Tuning a nanobody against a BolA family protein

The target, a BolA family protein from Alteromonadaceae: MSINQTIQDMIINEITDAQVTVNNVGNGHFSLVVTAQAFVGKNMLAKHKLVLSAIAPLMTGPSAPVHAIDNLKTMLPTP

The starting nanobody (VHH): QVQLQESGGGLVQPGGSLRLSCAASGTIVSSTDLGWYRQAPGKERELVASIFVINIKAYAESVEGRFTISRDNVKNTLYLQMNSLKPEDTAMYYCRDFFSDSWGQGTQVTVSS

Predicted structure:
Amino acid sequence: MSINQTIQDMIINEITDAQVTVNNVGNGHFSLVVTAQAFVGKNMLAKHKLVLSAIAPLMTGPSAPVHAIDNLKTMLPTP
Amino acid sequence: QVQLQESGGGLVQPGGSLRLSCAASGTIVSSTDLGWYRQAPGKERELVASIFVINIKAYAESVEGRFTISRDNVKNTLYLQMNSLKPEDTAMYYCRDFFSDSWGQGTQVTVSS
Repeated sequence: MSINQTIQDMIINEITDAQVTVNNVGNGHFSLVVTAQAFVGKNMLAKHKLVLSAIAPLMTGPSAPVHAIDNLKTMLPTP
Repeated sequence: QVQLQESGGGLVQPGGSLRLSCAASGTIVSSTDLGWYRQAPGKERELVASIFVINIKAYAESVEGRFTISRDNVKNTLYLQMNSLKPEDTAMYYCRDFFSDSWGQGTQVTVSS
């Protein structure tokens, strides 16, 4: 199981209908694009915090596999 | 008391670069969530970049790829590197500490020919 798939699975577990694109930038750094219906009606900060809460377990502790998210993008689904 | 002081604004030509600084006291920049906001005349204040304690950075679509948020723990300072500046980036820029809900007084950025 790749770390990219693990990140996707963690986000979908919290945000059931999310579509997640993960780019591994190297050295524990990633970029994420998350598209979800759950973002409708939320401001930008609220959308970011929802994703942050889903992946925080992968980013805490000295052996955490995710060290940084260099760019988090949160998007609404297209009609 | 959290205090934030922005600096580094100015007049710049389109395509130019500026680096904004937000000197913090009463908080530690590595121990809080921080953001840069901007407000153009007649518009609402909007979040353009944020950096979280757990090393997540996020950007508004309008600045993605051109602006970079960062922090310096030694100087206890938040930065916004602004490259490829456009006239629509003209605004008063504010830093905000999300934990204390504190704001700086702002620094003006003007991008014109």

The site combined a largely hydrophobic helical face of the target, running from M44 to M59, with a loop and strand from H67 to K73. The nanobody's CDR2 laid side chains against the helical face and made backbone hydrogen bonds to target I69 and L72. Its CDR3 residue F98 and framework residues L47, A60 and E64 completed the interface. Numbering runs sequentially along each chain and follows no antibody scheme.

All structures and binding effects described here were computed, and none were measured. Each mutant was built from, and compared with, the best design at that point, called the reference.

1. F98→D in CDR3 was predicted to bind much more weakly. The phenylalanine had rested against target L45, and with aspartate the complex could not be modelled reliably. A short, charged side chain is probably a poor partner for that leucine.

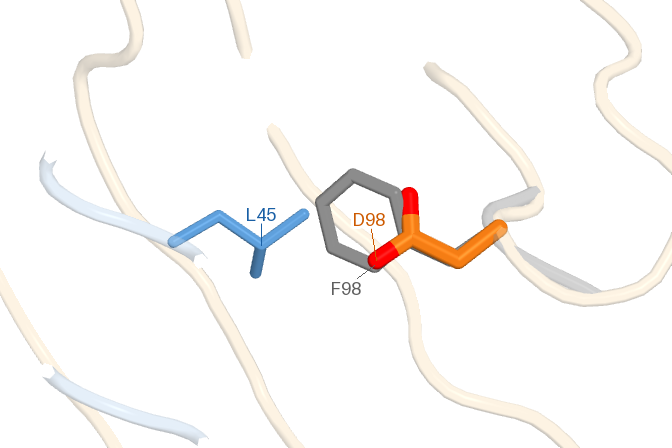
F98→D beside target L45, overlaid on the reference pose, with the old side chain gray, the new one orange and the target blue. The close-ups each come from a single predicted structure, whose polar contacts are dashed; only those that persist from model to model count as bonds in the text.

2. With Y59→S in CDR2, the modelled interface deteriorated. Tyrosine had only grazed target M44, D70, N71 and L72, and serine made similarly faint contact with M44, H48 and L72. Such marginal contacts do not explain the loss.

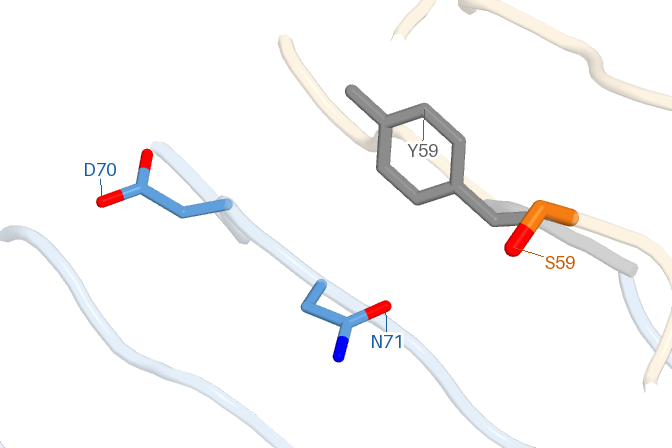
Y59→S with target D70 and N71.

3. The pair K57→N and Y59→M was predicted to be severely damaging. Binder K57 had formed the backbone hydrogen bonds to target I69 and L72, while Y59 lay at the fringe of the site. The mutant had no dependable binding geometry. Asparagine offers the same backbone groups as lysine, so the cause is unclear.

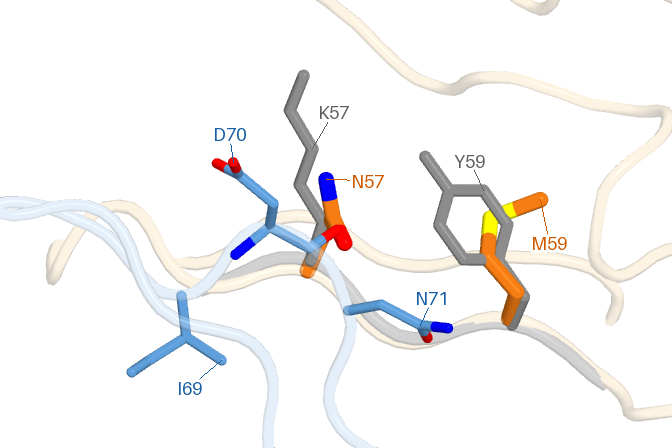
K57→N and Y59→M overlaid on the reference pose, near target I69, D70 and N71.

4. I56→V in CDR2 was predicted to bind much more tightly. Isoleucine had sat in a hydrophobic pocket formed by target L52, I55, M59, I69 and L72. Valine, shorter by one carbon, no longer reached I55 but kept the rest. The smaller branched side chain may have let CDR2 settle more comfortably, though the contacts alone do not account for so large a gain. This mutant became the reference.

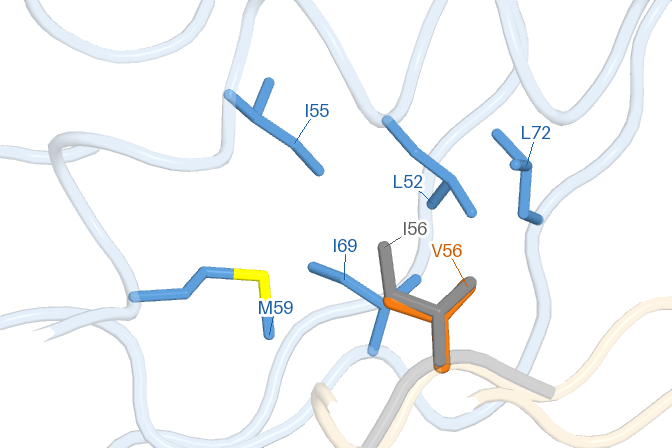
I56→V among target L52, I55, M59, I69 and L72.

5. Combining N55→L with F98→M was expected to give a far weaker binder. Leucine preserved the contact with target A68 and the backbone hydrogen bond to I69, and methionine still lay against target L45. The unchanged contacts leave the result unexplained, and neither replacement can be singled out.

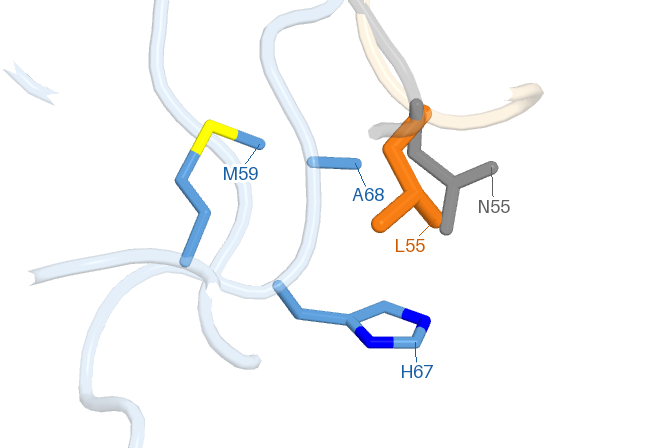
N55→L with target M59, H67 and A68.

6. F52→L in CDR2 was predicted to be strongly deleterious. In the reference, the ring lay against target L45 and L52, whereas the mutant could not be placed with confidence. Leucine is also hydrophobic, which suggests that this spot needs the breadth or flat shape of an aromatic ring.

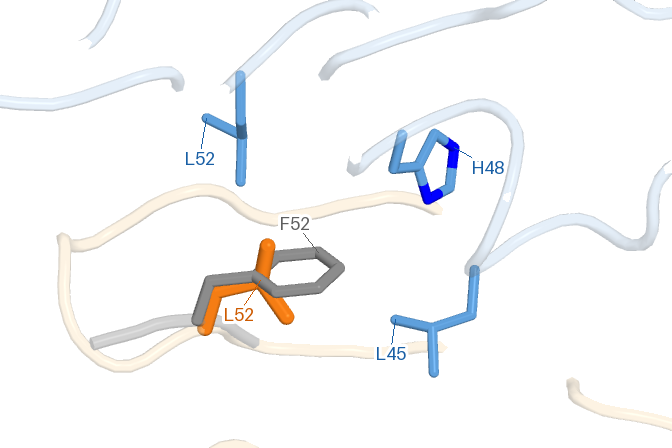
F52→L with target L45, H48 and L52.

7. After A58→F and F98→N, the modelled interface deteriorated sharply. Binder A58 had been tucked against target H48 and L72, and F98 against L45. No reliable complex emerged for the mutant. A ring may not fit where a methyl group sat, and a polar amide may suit L45 poorly, so either could be responsible.

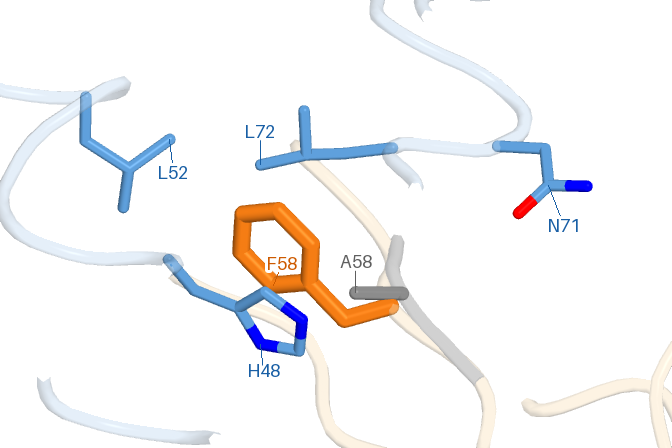
A58→F overlaid on the reference pose, with target H48, L52, N71 and L72.

8. The mutant carrying A58→V and Y59→D was predicted to bind far more weakly. Its placement on the target was uncertain. Even valine might crowd target H48 and L72, or the new aspartate might be repelled by target D70, which the tyrosine had brushed.

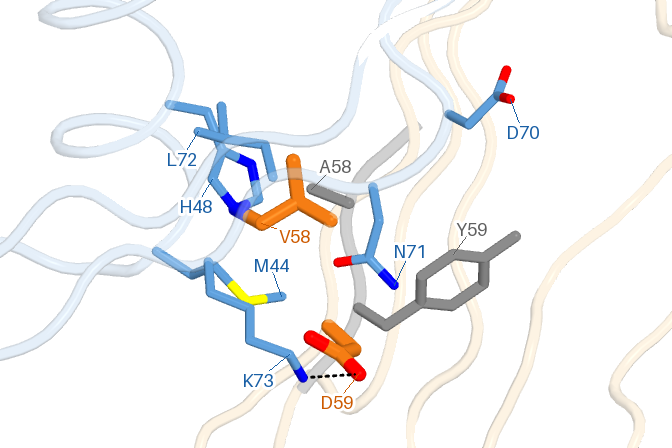
A58→V and Y59→D with target M44, H48, D70, N71, L72 and K73.

9. Together, K57→F and F98→I were predicted to be advantageous. Phenylalanine at 57 retained the backbone hydrogen bonds to target I69 and L72 and added a contact with D70. Isoleucine took over the contact with target L45, suggesting that position 98 did not require a ring. The credit cannot be divided between the replacements, and both went into the new reference.

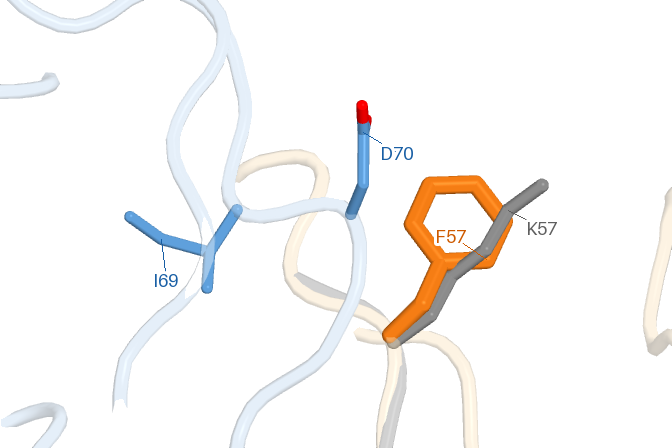
K57→F with target I69 and D70.

10. F52→Y with A58→L was expected to make a much weaker binder. Binder F52 had touched target L45, H48 and L52, with A58 alongside on H48 and L72, but the mutant yielded no trustworthy pose. Crowding at 58 would fit the earlier results with phenylalanine and valine, although each of those also came with a second replacement.

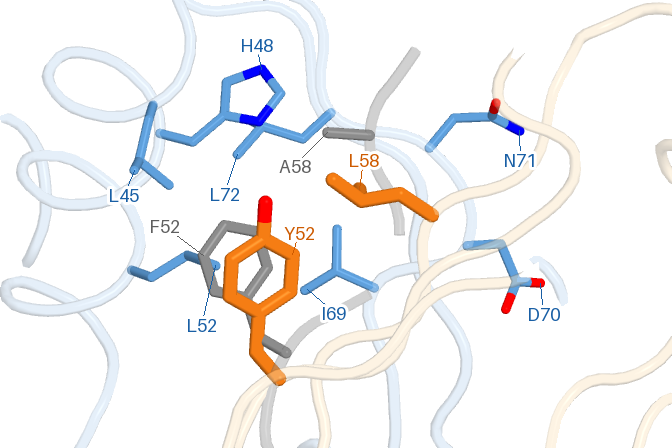
F52→Y and A58→L with target L45, H48, L52 and I69 to L72.

11. The combination of V56→D and F57→L was predicted to be highly damaging. Valine had occupied the pocket of target L52, M59, I69 and L72, and F57 had leaned on D70. The mutant's contacts could not be established. Burying a charge among hydrophobic side chains is costly, making aspartate the likelier cause, though it was not tested alone.

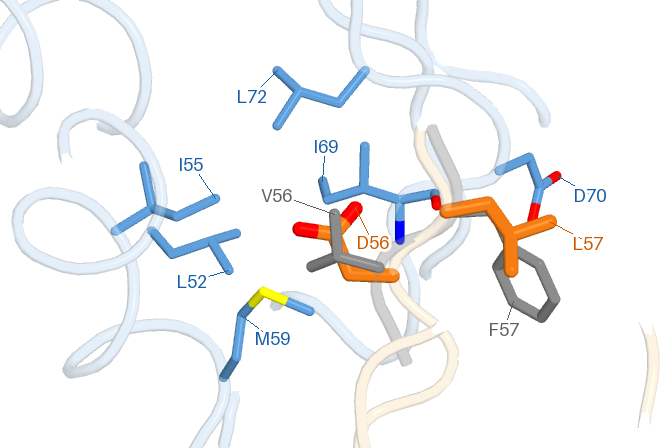
V56→D and F57→L overlaid on the reference pose, with target L52, I55, M59, I69, D70 and L72.

12. With S50→H and Y59→R, both in CDR2, the nanobody was predicted to bind much more weakly. Serine had hardly reached target H48, whereas histidine hydrogen-bonded to it and pressed against both H48 and L45. Binder F52 also gained a contact with target K49, while arginine merely skimmed M44, D70 and N71. The added contacts do not explain the decline, which might reflect strain or the cost of stripping water from polar groups.

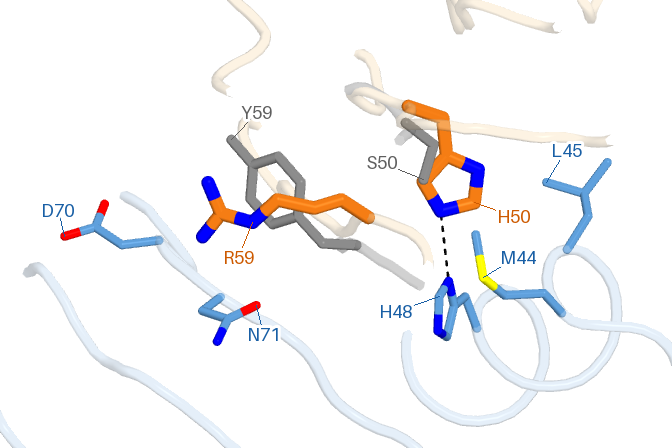
S50→H and Y59→R with target M44, L45, H48, D70 and N71.

13. When F52→Y was paired with F57→K, the modelled interface improved. Tyrosine kept the ring's contacts with target L45, H48 and L52 and added a hydrogen bond to H48. The restored lysine gave up the contact with target D70 but held the backbone pairing. Elsewhere, binder I54 gained target M59, and binder L47 lost target L45. The new hydrogen bond is a plausible, unproven source of the gain, and the result points to A58→L as the problem in mutant 10. Both replacements were carried into the reference.

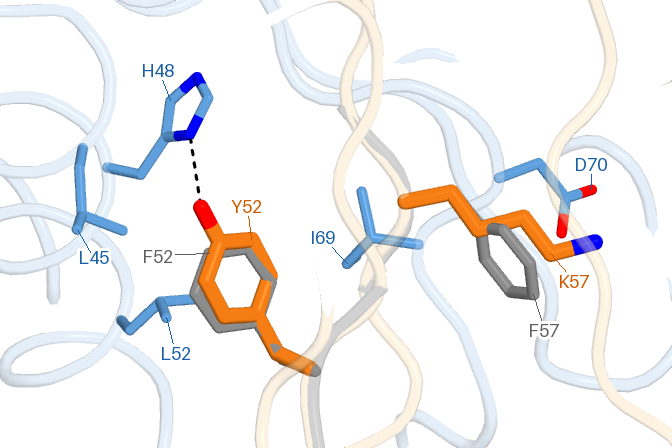
F52→Y and F57→K with target L45, H48, L52, I69 and D70.

14. Y59→H was predicted to be neutral. Histidine exchanged the tyrosine's glancing contacts for a hydrogen bond to target N71, but the salt bridge between binder E64 and target K73 disappeared. These effects may have cancelled out, and the reference kept its tyrosine.

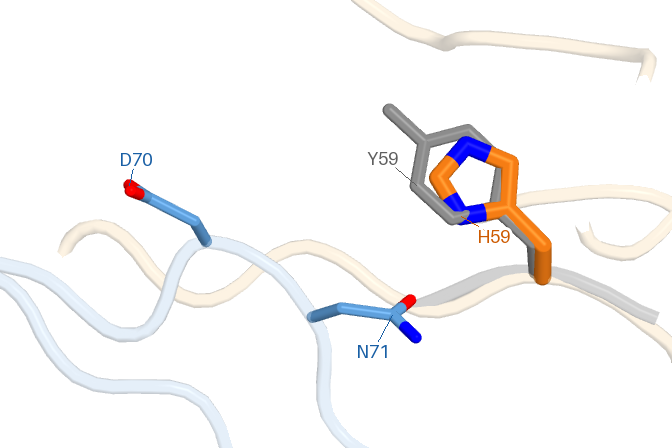
Y59→H with target D70 and N71.

15. In CDR2, I54→L and N55→S were predicted to be tolerated, with no clear gain. Leucine covered target L52, A56 and M59 as isoleucine had, and serine maintained the contact with A68 and the backbone hydrogen bond to I69. Similar chemistry apparently did a similar job, and neither replacement was adopted.

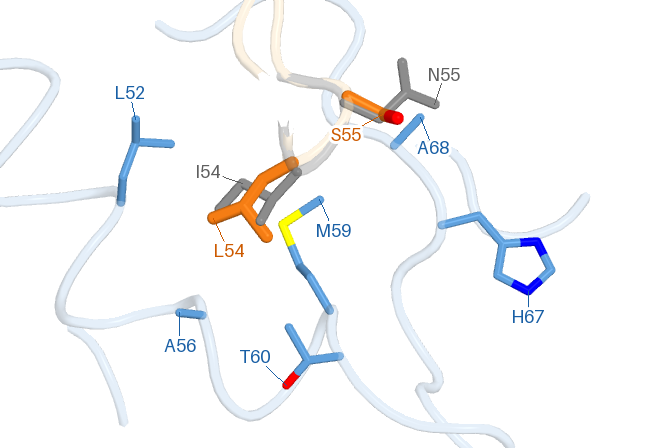
I54→L and N55→S with target L52, A56, M59, T60, H67 and A68.

16. The mutant with I54→L and I98→L was expected to bind about as well as the reference. Position 54 again met target L52, A56 and M59, and position 98 still met L45. These hydrophobic contacts seemed insensitive to where the side chain branched, and the reference stood.

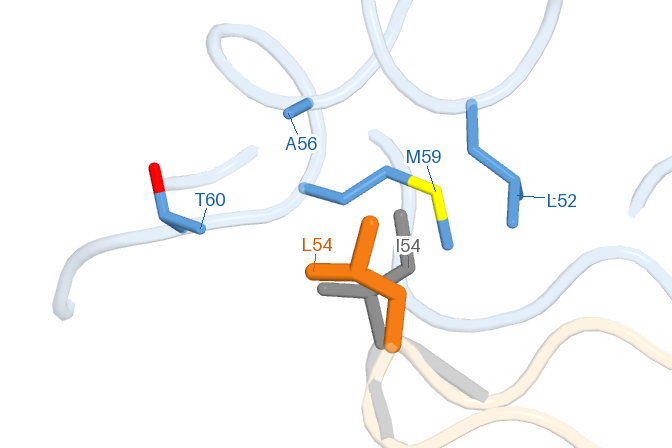
I54→L with target L52, A56, M59 and T60.

The best design overall was mutant 13: QVQLQESGGGLVQPGGSLRLSCAASGTIVSSTDLGWYRQAPGKERELVASIYVINVKAYAESVEGRFTISRDNVKNTLYLQMNSLKPEDTAMYYCRDIFSDSWGQGTQVTVSS

It differed from the start by F52→Y, I56→V and F98→I, since position 57 had returned to lysine. Its interface was modelled with confidence, and it was predicted to bind much more tightly than the starting nanobody.

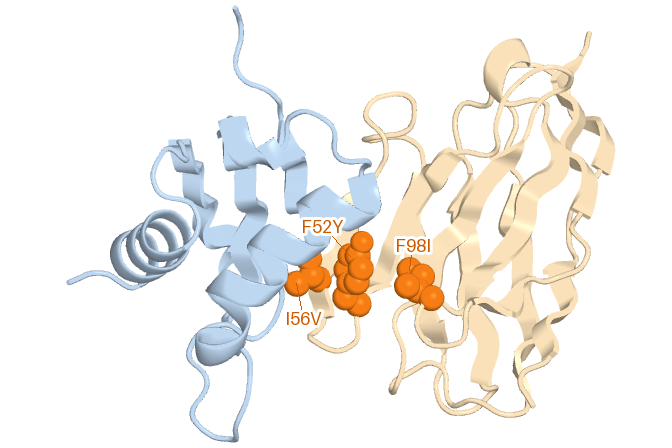
The final complex, with the target pale blue, the binder pale orange and the side chains that differ from the start as orange spheres.

Against this target, the predictions favored a binder whose CDR2 covered the hydrophobic helical face while pairing its backbone with target I69 and L72. Binder position 56 did best with a compact hydrophobic side chain, and valine there was the only gain traced to a single replacement. Position 52 favored an aromatic ring, with tyrosine also able to hydrogen-bond to target H48. Position 58 appeared to need something as small as alanine. Isoleucine or leucine served at 54 and at CDR3 position 98, and a small polar residue served at 55. Position 57 bonded through its backbone and accommodated lysine or phenylalanine. Around this core, framework L47 rested on target M44, and E64 paired with target N71 and K73.

The predictions argued against aspartate at 98, leucine at 52 and serine at 59, where tyrosine or histidine was the safer choice. Less directly, because these came in pairs, they also disfavored a charge at 56, added bulk at 50 or 58, and leucine at 55 together with methionine at 98. Extra contacts alone did not guarantee tighter predicted binding, and the size and chemistry of each side chain seemed to matter more.